Mutating a minibinder against a DUF123 protein

Our starting design is a helical minibinder of 65 residues. It lays its second and third helices, and the loop between them, against a loop-rich surface of the target, a DUF123 domain-containing protein from Anaerolinea thermolimosa. All structures and binding outcomes here are computed, and none is measured.

The target: MVEFTPATGEARSVNLRGASIGFSGSDTVSNFPSTRGTYVLLLDLDADRVLQMGRLGKFYFPRGGYFYVGSARGRGGLHARLMHHLRSPIAPHWHIDWFRQAARVIGIWWGETPDRAECDWVRILLNFKDVQVLHPGAGASDCIRGCPAHLLFSGKMEGQPSWRRLFEEFCAQLPDLDLYCWGDYCP

The starting binder: NKLEEMEKEIKELLKKVEELGNPEIAEEAKQYFDWEIDDSDTPEELLARFKTLKEDVEDLIKENQ

Co-folded model of the target and the binder:
Amino acid sequence: MVEFTPATGEARSVNLRGASIGFSGSDTVSNFPSTRGTYVLLLDLDADRVLQMGRLGKFYFPRGGYFYVGSARGRGGLHARLMHHLRSPIAPHWHIDWFRQAARVIGIWWGETPDRAECDWVRILLNFKDVQVLHPGAGASDCIRGCPAHLLFSGKMEGQPSWRRLFEEFCAQLPDLDLYCWGDYCP
Amino acid sequence: NKLEEMEKEIKELLKKVEELGNPEIAEEAKQYFDWEIDDSDTPEELLARFKTLKEDVEDLIKENQ
């Protein structure tokens, strides 16, 4: 029997009040709702790399942590989109699919919202210390609001305790949304 | 209209992907089509995303022939 602690669970999302979300009792197990929402992927790139980003070309990416901001508004909502991001892409389509071939998803922040919130969330993340755009336009090919990019360099390495505090700081900037954290770096 | 024509073209291309004989690739490509549909987008926004998807599926077919 494998014992699981709430702070390290891959099967559940938690919020700052300690509520957790996991889905059971169906033919499918789901970590995420099928409703629409916006999300942040936390990714780790374990070495400096030059990566092909679809039709954008080749770009240099330093080792370290990254944020990717997206929305799940198509069929299957957050569940379908986030489960795709947790699998290795075999036919890359979005810019993040190319990046995820080299970088590992280590966490997800998400919230249910009818709004198209990606650019607002990018703006919040860019106010965090050391967070920057390395490649303008990366991850933002369909952005109608002129965001500089949806793939951001965090300036942090996997395993640093600051990852856990970032979710708290992020939630403080969005007090009207119920936000959830999935993965090993949740509070 | 142009959006309906594009949807038909993508569906035809996805059938060609199925005929290539790799079911994992075919399933992932079909899922991208389902995931690009967002009823809150204007037709112009959706058409732009479908144009990109069409090009990616065309490339996928070329790479796997």

From helix 2, the binder's Y32, W35 and E36 gather around the target's H84, H93 and W94, while the binder's E28 meets the target loop at I90 and A91. The binder's acidic loop faces the target's R73 and R116, and helix 3 runs past the target's D142, H93 and R55. Each mutant is compared with the current lead, the best design so far, beginning with this one.

Take I25V, in helix 2, where the isoleucine rests against the target's I90. What would you expect it to do to the strength of binding, if anything?

Result: probably nothing, by prediction, so I25 stays. Valine still reaches the target's I90, which suggests that the extra carbon adds little.

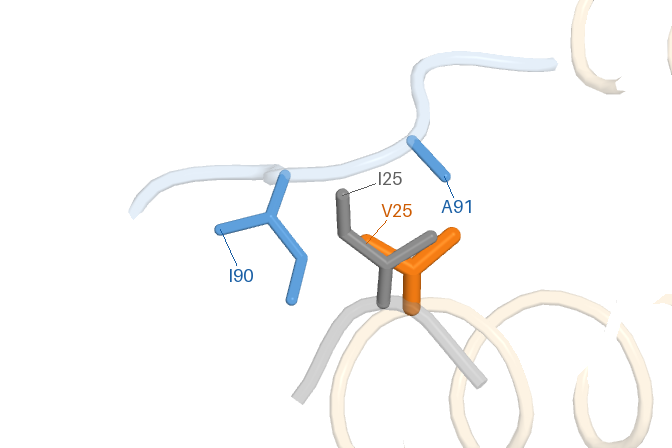
I25V beside target I90 and A91, with the old side chain gray, the new one orange and target residues blue. Each close-up shows one of several predicted models, with close polar atoms joined by dashes; a bond that most other predictions lack is treated as absent in the text.

The binder's E28, in helix 2, lies against the target's H84, I90 and A91, and hydrogen-bonds to the backbone of I90 and A91. Should E28T be avoided?

Result: not necessarily; it is predicted to be neutral, and the lead is unchanged. Threonine only grazes those residues, and the hydrogen bonds go. Other contacts shift both ways, and a new salt bridge from binder D39 to target R36 may offset some of the loss.

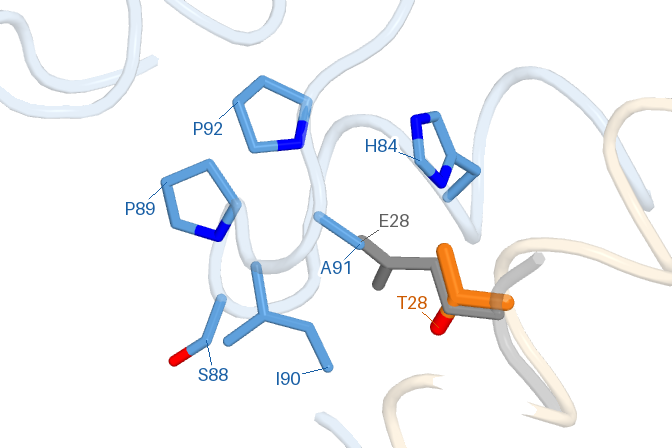
E28T with target H84, I90 and A91.

The binder's F50, in helix 3, has no lasting contact with the target. Would F50L tighten or loosen the grip?

Result: tighten it, the model predicts, and this mutant becomes the current lead. Leucine makes no lasting contact either, so the contacts do not explain the gain. Perhaps it changes how the binder's own helices settle together.

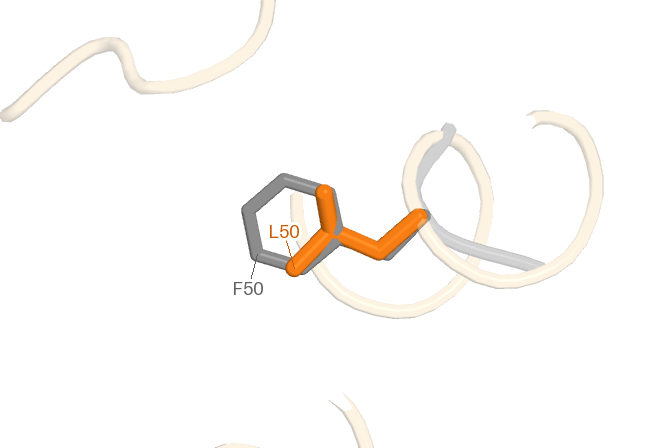
F50L, with no target residue near enough to draw.

Further along helix 3, L53 leans on the target's H93. Does L53K render the binder less effective?

Result: yes, far less effective in the prediction, and L53 stays. The model cannot place this mutant on the target with confidence. A flexible, charged lysine is probably a poor substitute for a hydrophobic surface fitted to the histidine ring.

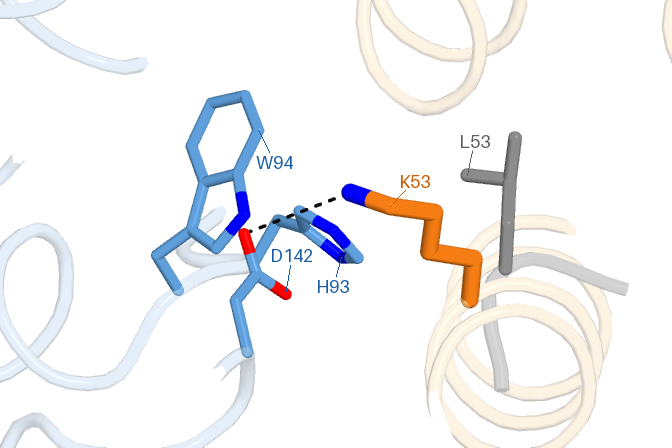
L53K with target H93, W94 and D142.

In the binder's loop, I37 brushes the target's R73, G74 and R75. What would you expect of I37Y?

Result: weaker predicted binding, so we keep isoleucine. Tyrosine only skims the target's R73 and G74. Binder D39 gains a salt bridge to target R36, but binder Y32 loses its packing against target A91, and binder E36 its hydrogen bond to target W94. The bulky ring may be nudging helix 2 out of position.

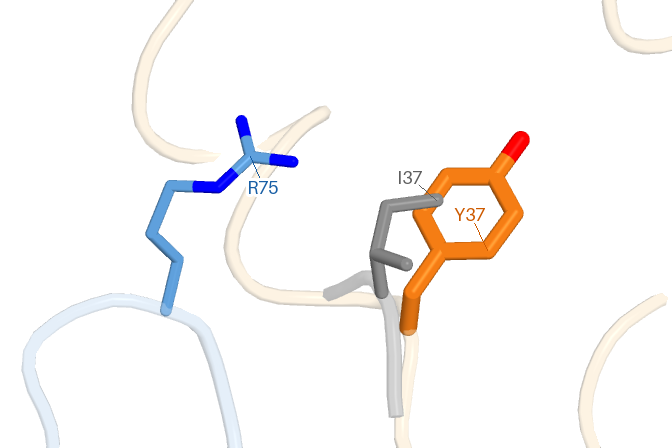
I37Y beside target R75.

Return to E28T, now on the lead carrying F50L. Here the glutamate touches the target's H84, P89 and I90 and bonds to the backbone of I90 and A91. Is the mutation one to avoid in this setting?

Result: not necessarily; computed binding is about the same, and it is not adopted. Threonine makes only glancing contact with the target's I90 and A91, and the binder's I25 and Y32 lose packing there. Apparently this part of the interface can loosen at little cost.

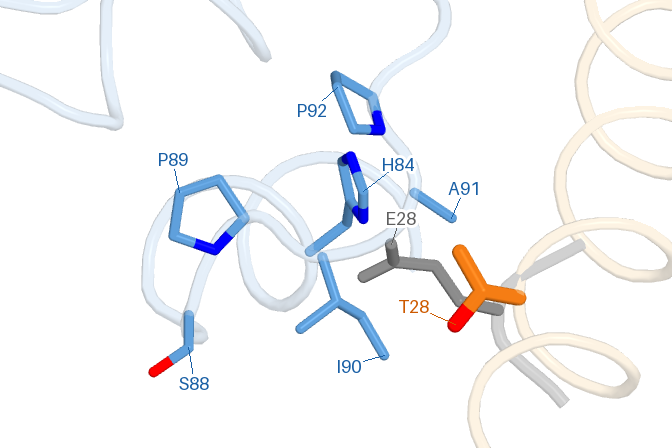
E28T with target H84 and the loop from S88 to P92.

The binder's D34, in helix 2, meets the target's R75 through packing, a salt bridge and a hydrogen bond between backbones. Would D34F tighten or loosen the grip?

Result: likely neither, according to the model, and D34 remains. Phenylalanine gives up the salt bridge but keeps the packing and the backbone bond. An aromatic ring can lie comfortably against arginine, which may make up for the missing charge.

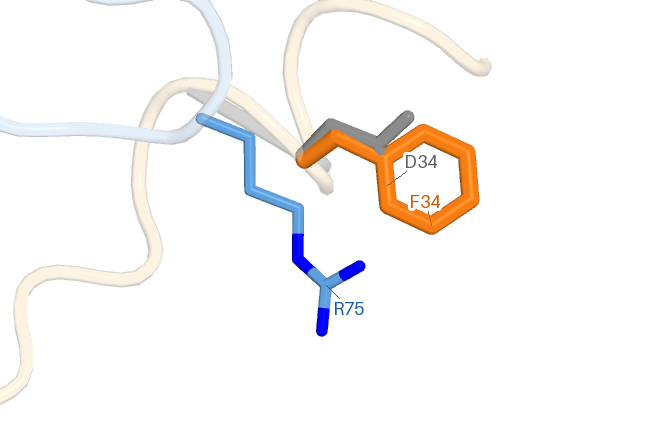
D34F beside target R75.

Consider I25V again, this time alongside F50L, with the isoleucine still against the target's I90. Does it make the binder less effective?

Result: no, it is predicted to be about equally effective, and the lead stands. Valine now barely reaches the target's I90 and A91, so close packing here seems dispensable.

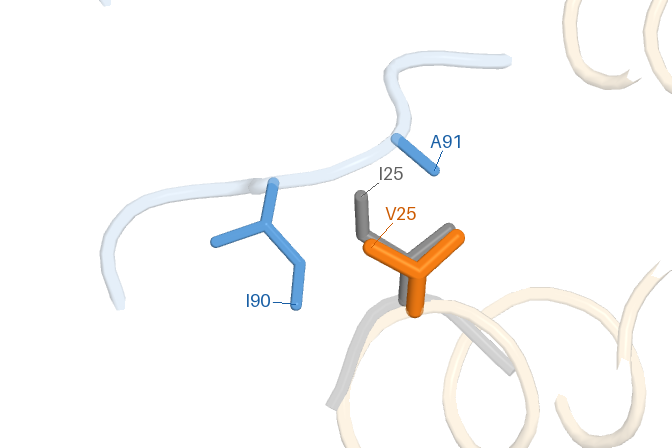
I25V with target I90 and A91.

At the end of helix 2, E36 hydrogen-bonds to the target's H93 and W94 and lies against the W94 ring. Tell me what you would expect E36D to do to binding.

Result: weaken it, by prediction, so E36 stays. Aspartate keeps the charge and the hydrogen bonds but loses the packing. Glutamate's extra methylene probably matters, letting the side chain cover the ring while its tip makes the bonds.

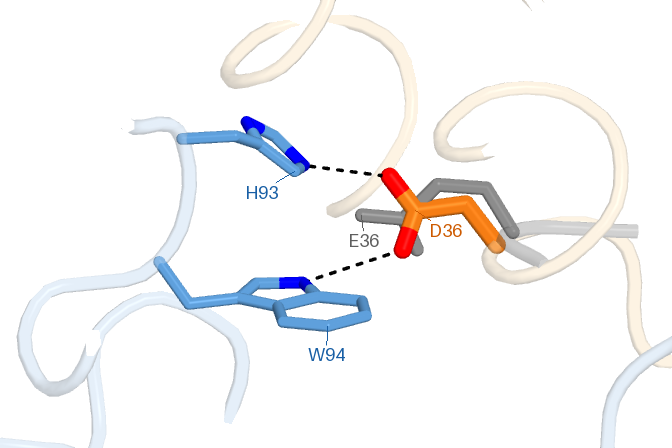
E36D with target H93 and W94.

In helix 3, D59 forms a salt bridge with the target's R55. Should D59H be avoided?

Result: not necessarily; the modelled effect is neutral, and the lead is unchanged. Histidine finds no stable partner on the target. The lost bridge may be worth little, as is common where water competes for the charges.

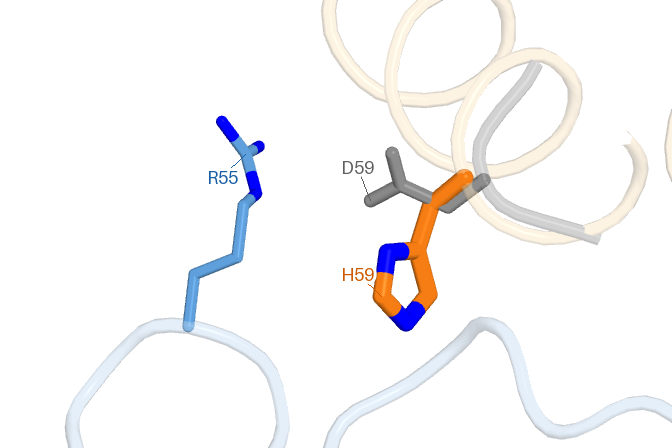
D59H beside target R55.

The binder's Y32, in helix 2, sits among the target's H84, A91, H93, W94 and D97, hydrogen-bonding to H84, D97 and the backbone of A91. Would Y32H tighten or loosen the hold?

Result: loosen it greatly, in the prediction, and tyrosine stays. No reliable bound arrangement emerges. Histidine is aromatic and polar too, but probably too short to fill the site and reach the same partners.

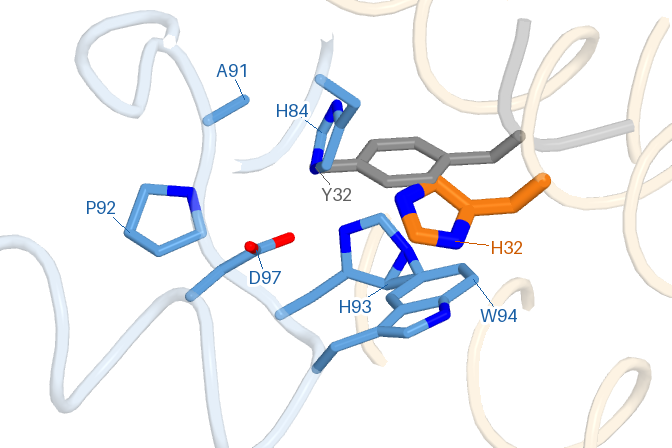
Y32H among target H84, A91, H93, W94 and D97.

Back in helix 3, L53R puts arginine where leucine meets the target's H93. Does this render the binder less effective?

Result: yes, predicted binding falls sharply, and the mutation is dropped. As with lysine, the model settles on no convincing placement. A long, positive side chain probably fits this spot badly.

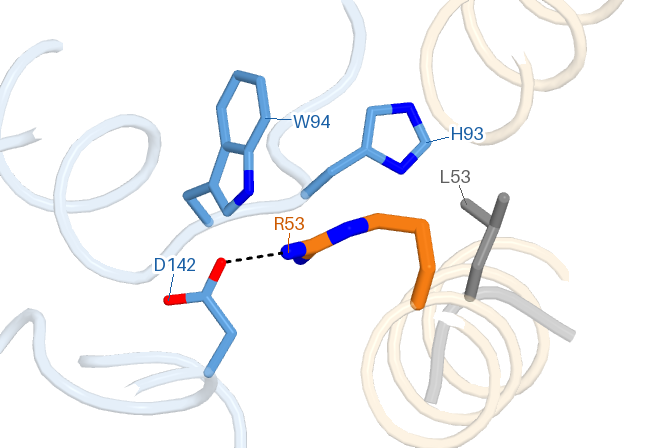
L53R with target H93, W94 and D142.

The binder's W35, in helix 2, presses against the target's A80, H84 and W94. What, if anything, would W35E do to the strength of binding?

Result: probably nothing, the model says, so the lead keeps tryptophan. Glutamate still touches the target's A80 and W94, and adds packing and a salt bridge with R81. Binder Q31 also gains hydrogen bonds to the target's R87 and A80 backbone. These polar contacts may repay the loss of the large ring.

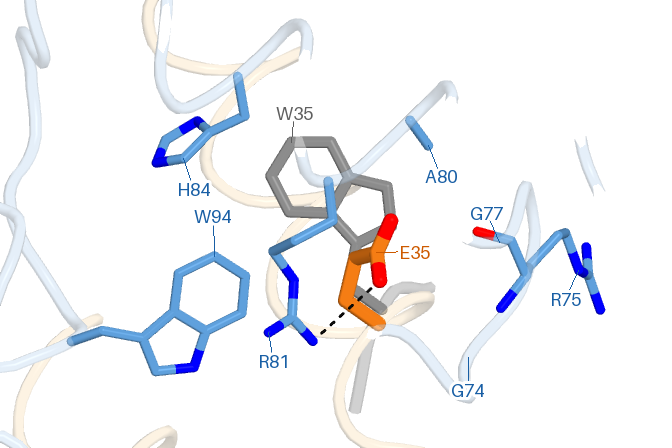
W35E with target A80, R81, H84 and W94.

Y32R replaces the tyrosine that nestles against the target's H93 and W94 and bonds to its H84, A91 and D97. Should this mutation be avoided?

Result: yes, computed binding drops steeply, and Y32 is retained. The binder's position on the target becomes uncertain. Arginine could in principle pair with the target's D97, but the site seems to need tyrosine's particular combination of ring, reach and hydroxyl.

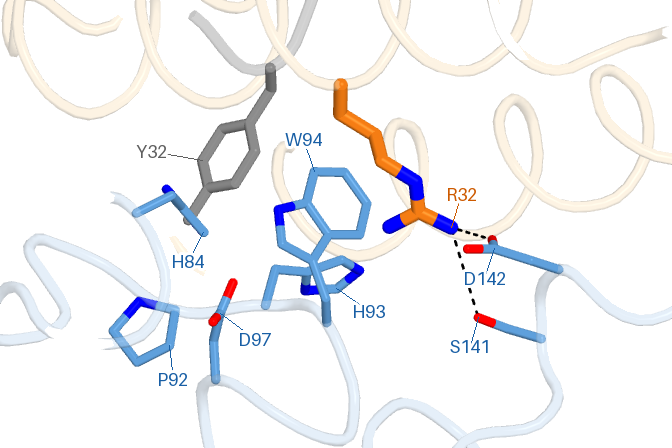
Y32R among target H84, H93, W94, D97 and D142.

L53I exchanges the helix 3 leucine that rests on the target's H93 for its isomer. Would that tighten or loosen the grip?

Result: loosen it, by prediction, though less than the charged replacements, and leucine stays. Isoleucine scarcely meets the target's H93. Despite new contacts elsewhere, binder E28 loses its bonds to the target backbone and binder I25 its packing against target I90. Branching nearer the backbone probably spoils the fit, so shape appears to matter as well as hydrophobicity.

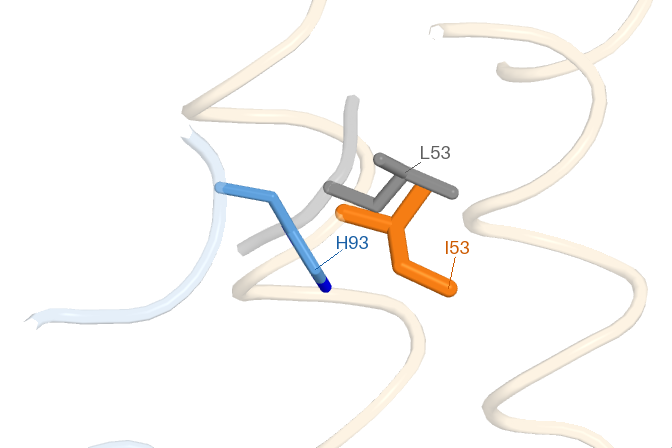
L53I beside target H93.

E28N puts a short amide in place of the glutamate that touches the target's H84, P89 and I90 and bonds to the backbone of I90 and A91. Does it make the binder less effective?

Result: yes, less effective as modelled, and E28 stays. Asparagine is left resting on the target's A91 alone. Lost hydrogen bonds cannot be the whole reason, since threonine loses them without penalty, and the contacts leave the difference unexplained.

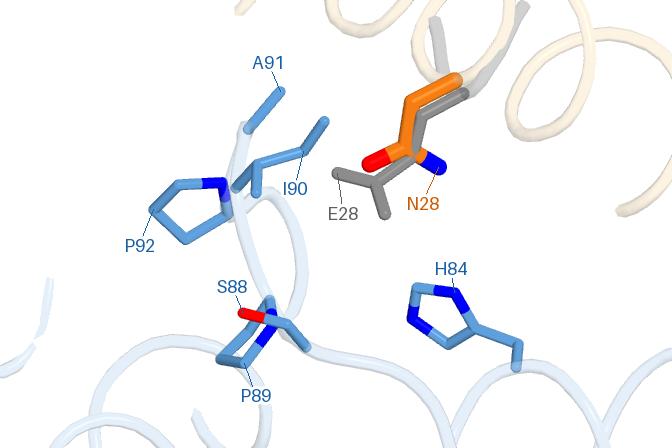
E28N with target H84, P89, I90 and A91.

In helix 3, D56 makes a salt bridge with the target's R55 and a hydrogen bond to its H93. What would you expect D56N to do to binding?

Result: strengthen it greatly, in the prediction, and this mutant, which also carries F50L, becomes the current lead. Asparagine gives up the salt bridge, keeps a bond to the target's H93 and adds one to that residue's backbone. An amide can donate a hydrogen bond to a backbone carbonyl, which a carboxylate cannot, and this is the likely source of the gain.

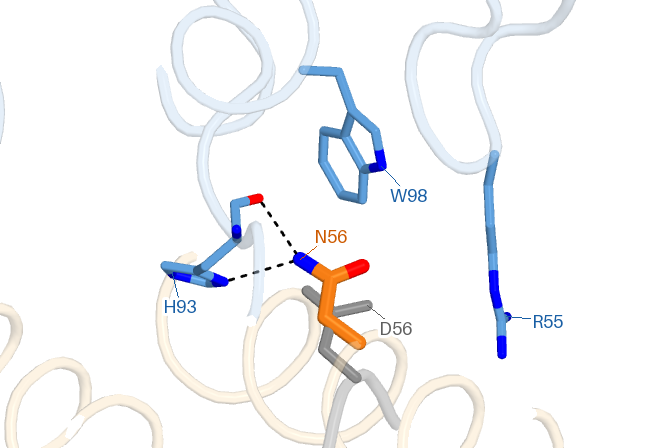
D56N with target R55, H93 and W98.

In the binder's loop, D41 forms a salt bridge with the target's R116. Should D41L be avoided?

Result: no, it boosts predicted binding and joins the current lead. Leucine itself has no persistent target contact. Elsewhere, the binder's W35 and R49 gain hydrogen bonds to the backbone of the target's R75 and D142, respectively, while binder D38 loses a salt bridge to target R36. The benefit seems indirect, perhaps because a loop less crowded with negative charge seats the helices better.

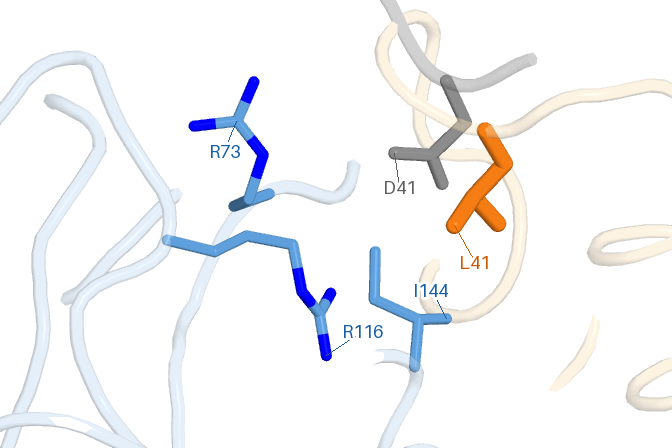
D41L with target R73, R116 and I144.

The best design overall carries F50L, D56N and D41L. It is predicted to bind far better than the starting design, and its interface is modelled with confidence.

Its sequence: NKLEEMEKEIKELLKKVEELGNPEIAEEAKQYFDWEIDDSLTPEELLARLKTLKENVEDLIKENQ

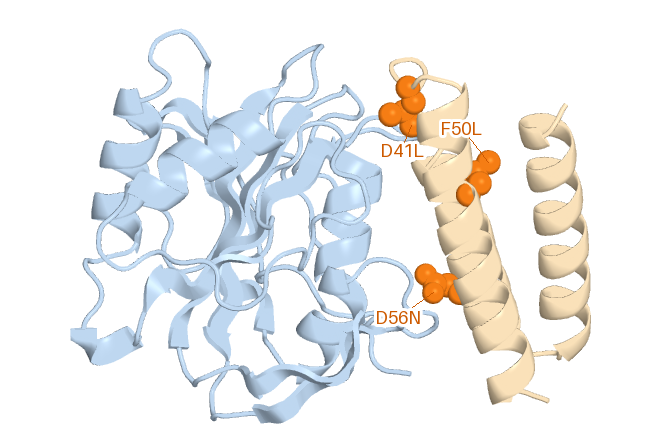
The whole final complex, with the target pale blue, the binder pale orange and the side chains of F50L, D56N and D41L as orange spheres.

So what does this target want from a binder? The predictions favor a close fit around its H93 and W94. On the binder, that means tyrosine at 32 for packing and hydrogen bonds, glutamate at 36 for its reach, leucine at 53 against the histidine, and asparagine at 56 to engage the target backbone. They also favor leucine at 41 and 50, though neither holds the target directly.

The predictions tolerate valine at binder position 25, threonine at 28, phenylalanine at 34, glutamate at 35 and histidine at 59, each taken singly, and several salt bridges to the target's arginines appear expendable. They argue most strongly against histidine or arginine at binder position 32 and a positive charge at 53, and also against isoleucine at 53, aspartate at 36, tyrosine at 37 and asparagine at 28.